# Shaping a helical minibinder against an HxlR-type protein

The target is an HTH hxlR-type domain-containing protein from Bacteroidota: MQIAIAFNEMFFGDSFMKPIQKRSDCPVSSGLDVFGDKWTLLILRDMMFFGKTSFSEFLCSSEKIASNILTDRLNLLHQEGFVTKHPAPENKSKFLYTLTDKAIDLVPVITEISLWGIQHTNAKDVMQIAEKMKKNKTRAIKEIQDQLRAAANQ

The starting design is a 70-residue minibinder: DKKKRIKELKKKIKILKKLVKKLGLYTEEVDTQFAHIKEALDYLENNGESPEQILDNLSKFLDKLIKALQ

All structures and binding outcomes here come from prediction, and none has been measured.

The site combines a hydrophobic patch, formed by target F7, M10, F11, F12, F16 and M17, with a more polar region around S54, S56, T71 and Y97. Binder helix 2 spans both, with E29 and V30 on the patch and Q33, H36 and E39 making hydrogen bonds. Binder V20 in helix 1, L25 in the following loop and the end of helix 3 also lean on the patch.

## Helix 2 and the surface around target S56 and T71

Trial 1 makes E39M. Binder E39 hydrogen-bonds to target S54 and S56 and to the backbone of F55 and S56, and rests against K94. With this mutation, the predicted affinity falls relative to the starting design. The variant has no reliable placement on the target. A likely reason is that methionine cannot replace a carboxylate that accepts hydrogen bonds from hydroxyls and backbone amides.

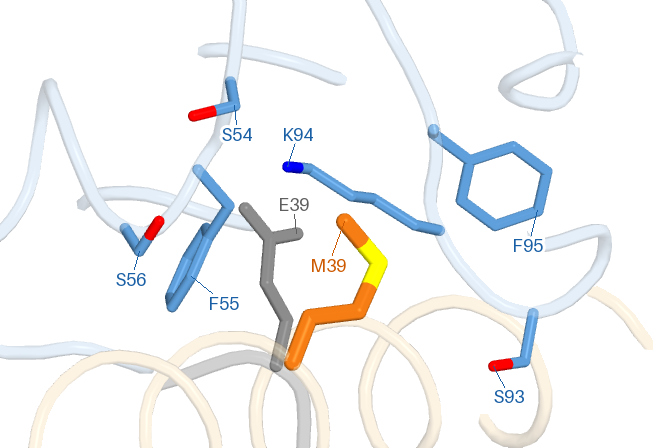
E39M laid onto the earlier pose, with the old side chain gray, the new one orange and target residues, including S54, F55 and S56, blue. In every panel, a dashed line is a polar contact in that particular model; only those that persist from model to model count as bonds in the text.

Trial 2 makes A40V, at an alanine that only grazes target F55, S56 and L59. The computed result is a loss of binding. No dependable pose emerges, but a branched side chain may be too wide for this gap.

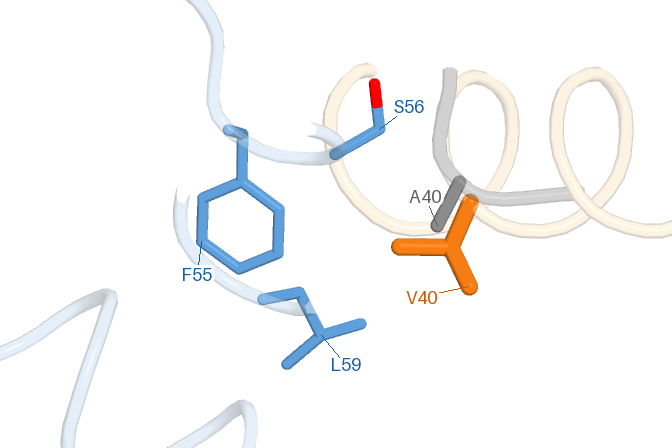
A40V beside target F55, S56 and L59.

Trial 3 pairs E29G with Q33D. Binder E29 lies against target F12, F16 and M17, while Q33 touches F11 and N68 and hydrogen-bonds to T71. The predicted effect on binding is strongly unfavorable, and the pose is uncertain. Glycine removes packing surface and tends to loosen helices, while aspartate brings a shorter, charged side chain near target F11. Either could be responsible.

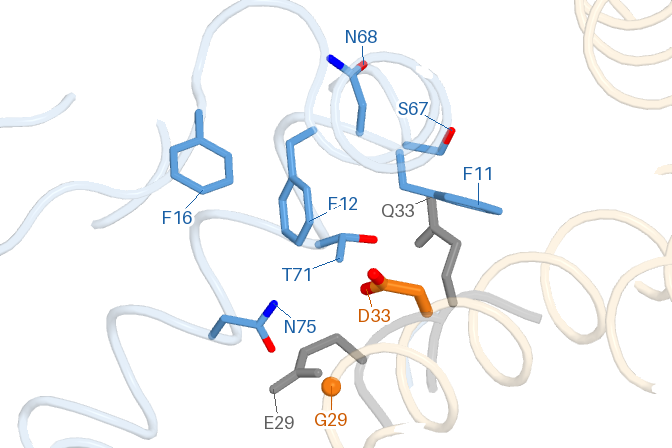
E29G and Q33D with target F11, F12, F16, N68 and T71.

Trial 4 combines Q33N, at the same partner of target T71, with Y43N, at a tyrosine resting on target S56 and C60. The pair makes for a worse predicted binder, again without a settled pose. Asparagine may be too short at either position.

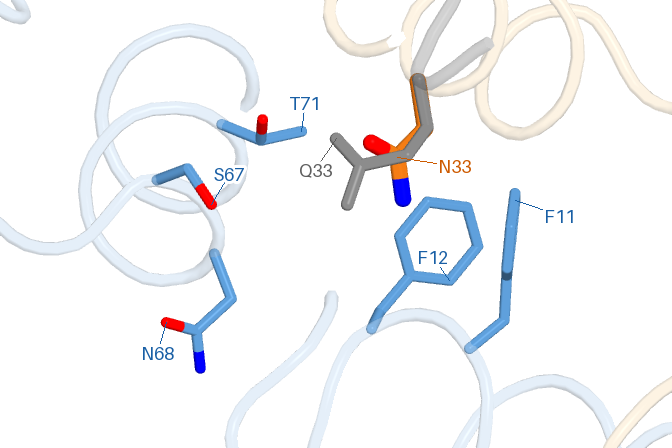
Q33N near target F11, N68 and T71.

Trial 5 changes only that tyrosine, with Y43T. The mutation leaves the modelled binding about as strong as before. T43 keeps the contact with target S56 and loses C60, suggesting that the ring contributes little. The mutation is not carried forward.

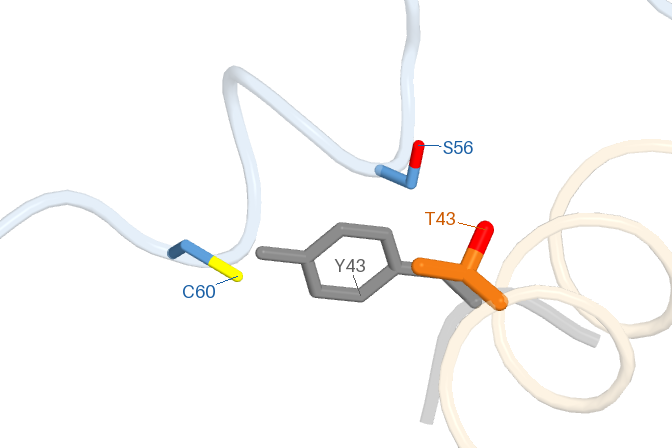
Y43T beside target S56 and C60.

Trial 6 joins V20M, at a contact with target F7, to E39Y, at the glutamate bonded to target S54, F55 and S56. Together they sharply decrease the predicted affinity. No contacts can be assigned with confidence. Losing the glutamate's hydrogen bonds would fit trial 1, although M20 may share the blame.

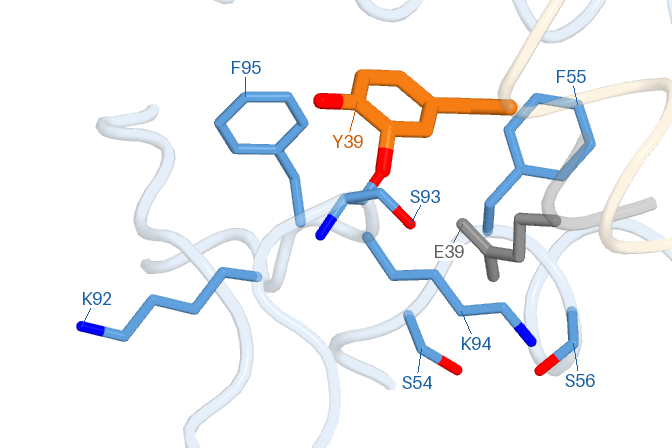
E39Y among target S54, F55, S56 and K94.

## Helix 2 and the target's aromatic residues

Trial 7 makes E29F, still in the starting design, where the glutamate lies on target F12, F16 and M17. With this mutation, the predicted affinity rises, and the variant becomes the best design so far. F29 touches the same residues, and binder Q33 gains a hydrogen bond to target S67. A phenyl ring probably suits these nonpolar neighbors better than a carboxylate, which is costly to withdraw from water.

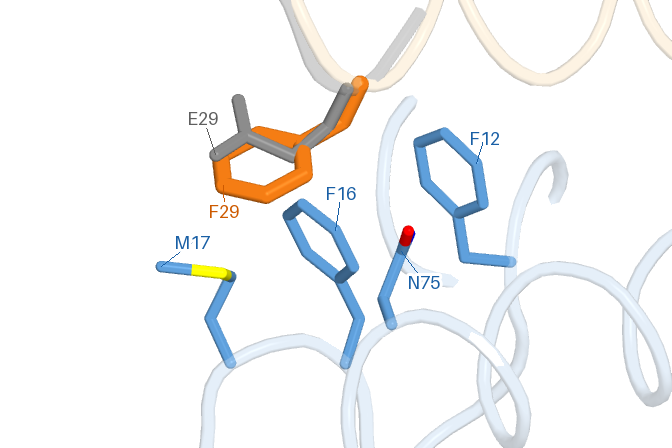
E29F with target F12, F16, M17 and N75.

Trial 8 adds H36Y and E39Q. Binder H36 touches target F55 and hydrogen-bonds to T71 and Y97, while E39 holds the segment from S54 to S56. The computed result is a large loss, with no trustworthy pose. Tyrosine may overfill the histidine's space, and glutamine trades a charged acceptor for a neutral amide. Their effects cannot be separated here.

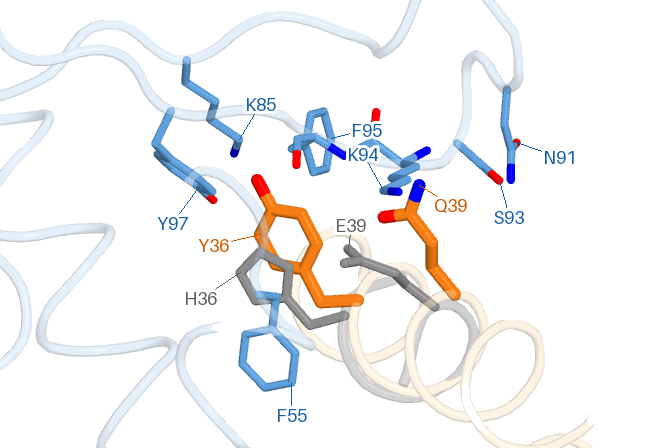
H36Y and E39Q laid onto the earlier pose, near target F55, K94, F95 and Y97.

Trial 9 makes Q33H. In the best design so far, Q33 touches target F11 and F12 and hydrogen-bonds to S67 and T71. The predicted effect is favorable, so H33 is kept alongside F29. The histidine hydrogen-bonds to target S67 and to the backbone of M10 and N68. The pose shifts, bringing binder V20, L25 and F29 onto target F11 and away from F7, A4 and F16, respectively. Imidazole may suit this boundary between polar and nonpolar surfaces because it offers both hydrogen bonding and a flat face.

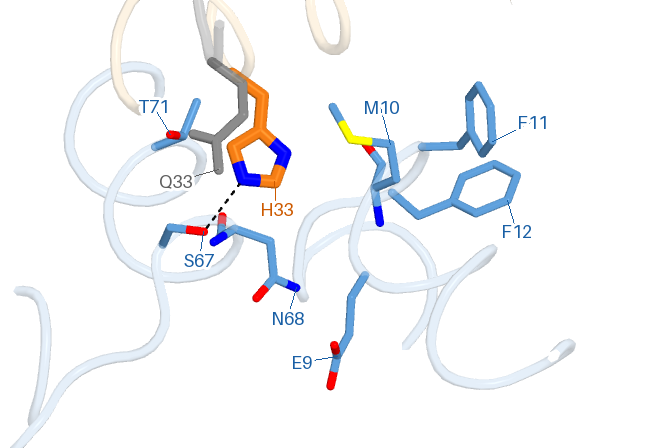
Q33H among target M10, F11, S67, N68 and T71.

## The face shared by helices 2 and 3

Trial 10 combines K10R, at a helix 1 lysine with no persistent target contact, and L65N, at a helix 3 leucine touching target M10. The pair makes for an essentially unchanged binder in the prediction, and is set aside. R10 finds no lasting partner, and N65 still touches M10. Binder V20, L25 and F29 leave target F11 and regain their earlier partners. Position 65 apparently does not require leucine.

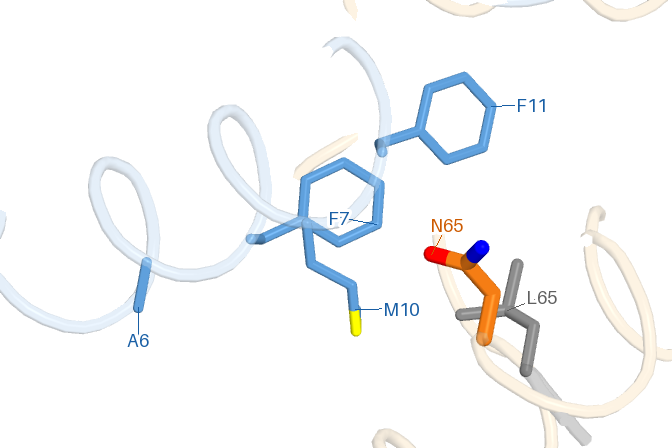
L65N near target A6, F7, M10 and F11.

Trial 11 makes A40F in helix 2, where the alanine now rests on target F55. The mutation renders the predicted binding much weaker. F40 meets target L59 instead, and the pose shifts. Binder V20, L25 and F29 lose target F11, although V20 regains F7, L25 regains A4 and binder E28 forms a salt bridge with target K85. Taken with A40V, this suggests that position 40 must stay small for helix 2 to seat well.

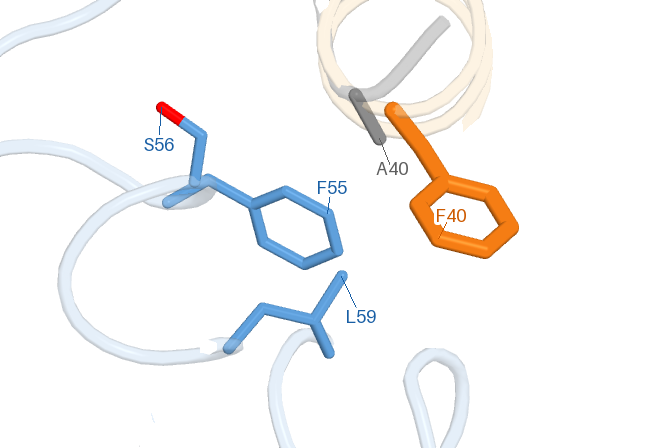
A40F beside target F55, S56 and L59.

Trial 12 pairs N57D with L65N, both in helix 3. Binder N57 has no stable target contact, and L65 touches target M10. The change increases the predicted affinity, and both mutations are carried forward. D57 rests on target A66 and hydrogen-bonds to the side chain and backbone of S67, while N65 touches M10 and F11. The pose shifts, returning binder V20, L25 and F29 from target F11 to F7, A4 and F16. The new bonds to S67 are a plausible explanation, given the neutral result of trial 10, but neither mutation is tested alone.

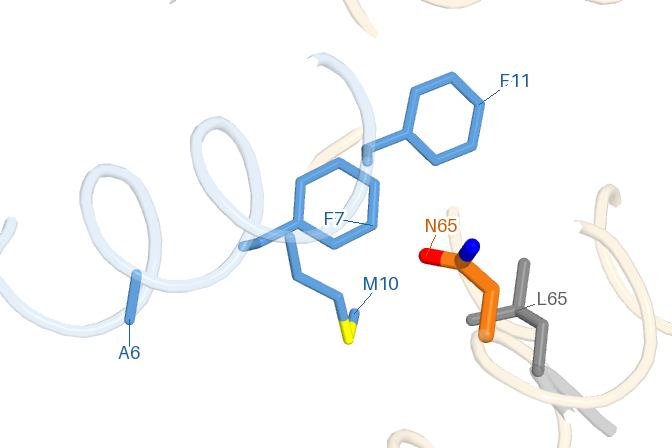
L65N with target A6, F7, M10 and F11.

Trial 13 makes I54W and A68L. Binder I54 lies against target L59, and A68 against M10. With these mutations, the predicted affinity falls steeply. W54 leaves L59 and hydrogen-bonds to target S67, while L68 stays on M10. Binder H33 loses target F12 and S67, and F29 loses F16, although E28 gains the salt bridge to K85. The bulky indole may disturb the region around S67, but a cost from L68 cannot be excluded.

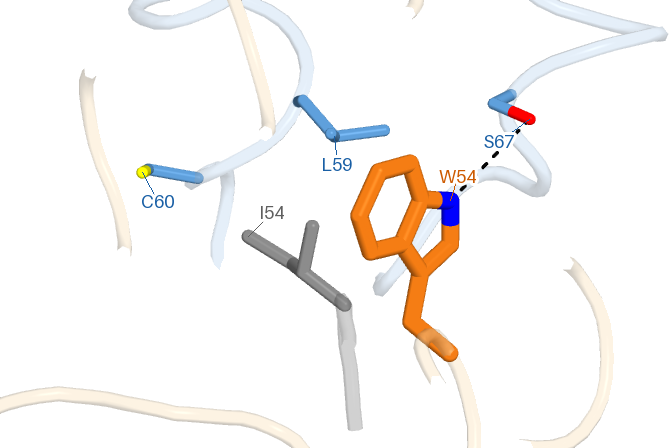
I54W near target L59, C60 and S67.

## The hydrophobic patch and its borders

Trial 14 makes L69I, at a helix 3 leucine touching target F7 and M10. The computed result is a loss of binding. I69 keeps only F7. Farther away, binder F29 loses target M17, and H33 loses its contact with S67 and a hydrogen bond to T71. Branching closer to the backbone may alter how the helix end sits, with effects across the interface.

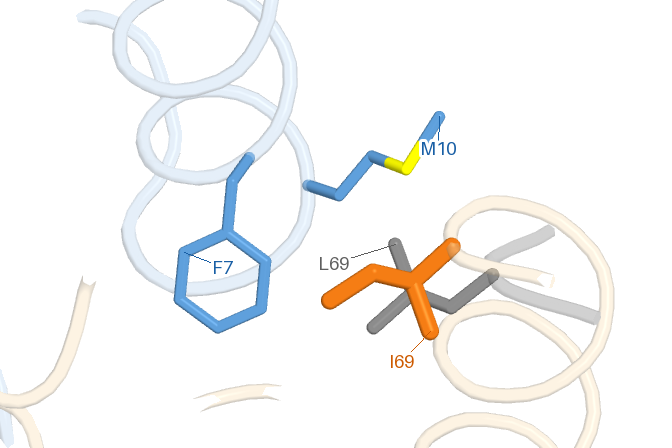
L69I beside target F7 and M10.

Trial 15 combines F29H and N65Y. Binder F29 contacts target F12, F16, M17 and N75, and N65 contacts M10 and F11. The predicted effect is strongly unfavorable. H29 hydrogen-bonds to N75 but loses F12 and M17, while Y65 keeps its neighbors and bonds to the M10 backbone. Binder H33 loses its packing against target S67 and its bond to T71, and binder Q53 parts from target K64. The added hydrogen bonds seem not to repay these losses, whichever mutation causes them.

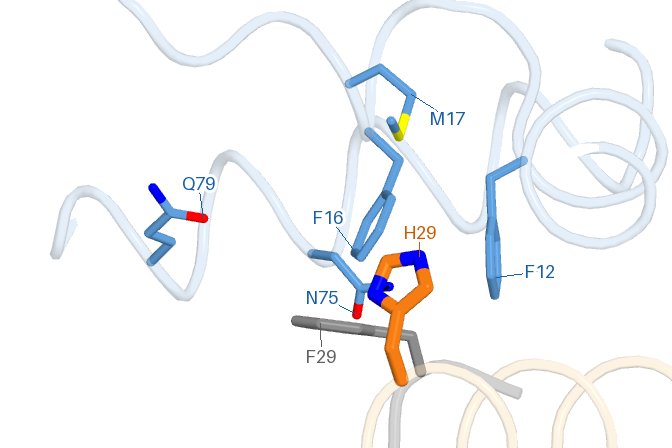
F29H among target F12, F16, M17 and N75.

Trial 16 makes V30M and H36F. Binder V30 sits among target F7, F11 and F12, and H36 hydrogen-bonds to T71 and Y97. The pair makes for a far worse predicted binder. M30 keeps the same neighbors, while F36 touches target F55 and T71 but cannot make the histidine's bonds. Binder T32 and E39 lose hydrogen bonds to target K85 and S54, and A35 leaves F95, although the A40 backbone bonds to S56 and binder K64 reaches M10. A disrupted polar network would fit trial 8 as well, but H36 is never changed alone.

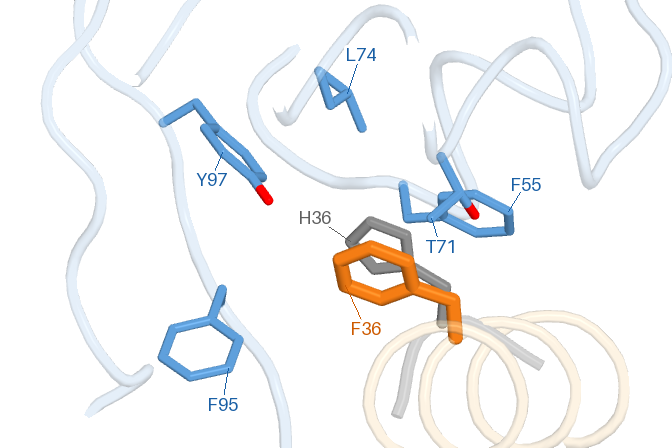
H36F with target F55, T71, F95 and Y97.

Trial 17 pairs N46K, at a helix 2 residue without a regular target partner, with A68F, at the alanine on target M10. The mutations render the predicted binding stronger, and both are kept. K46 makes no lasting contact, whereas F68 spreads across target I3, A6, F7 and M10. Binder K64 gains contact with M10 as N65 and L69 lose it. The ring plausibly buries more of this nonpolar helix, though an indirect contribution from K46 remains possible.

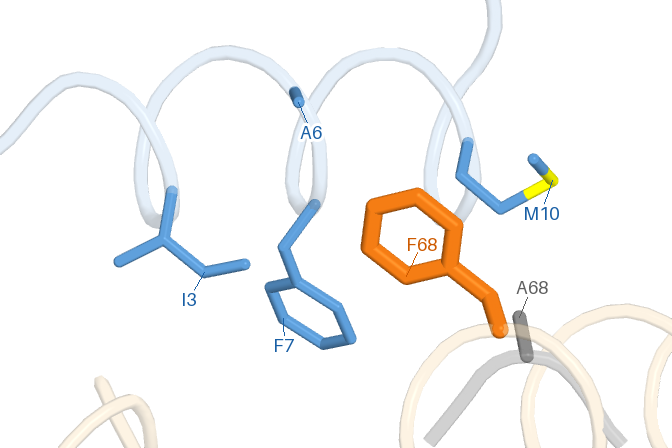
A68F against target I3, A6, F7 and M10.

## The whole interface

The best design overall comes from trial 17 and carries E29F, Q33H, N46K, N57D, L65N and A68F. It is predicted to bind far better than the starting design, and its interface is modelled with confidence.

Its sequence is: DKKKRIKELKKKIKILKKLVKKLGLYTEFVDTHFAHIKEALDYLEKNGESPEQILDDLSKFLDKNIKFLQ

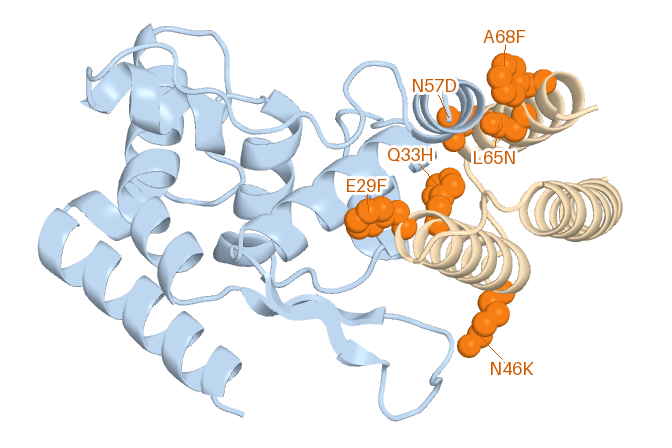
The final complex, with the target pale blue, the binder pale orange and the side chains that differ from the start as orange spheres.

The predictions favor a binder that covers the target's hydrophobic patch with nonpolar side chains. Phenylalanine at binder position 29 and leucine at 69 have support from single mutations, and phenylalanine at 68 from a pair. Binder V20, L25, V30, F34 and F61 complete the cover, while position 65 tolerates asparagine.

In the polar region, the predictions favor well-matched hydrogen bonds. Binder H33 lies between target F11 and S67 and, in the final pose, bonds to T71, while E39 grips the target's S54 to S56 segment. Paired mutations also point to binder H36 for target T71 and Y97, and to D57 for S67. Binder position 43 accepts threonine as well as tyrosine.

The predictions argue against enlarging binder A40, replacing the carboxylate at 39 or putting isoleucine at 69. With less certainty, they also disfavor aspartate or asparagine at 33, larger rings at 36, tryptophan at 54, and glycine or histidine at 29.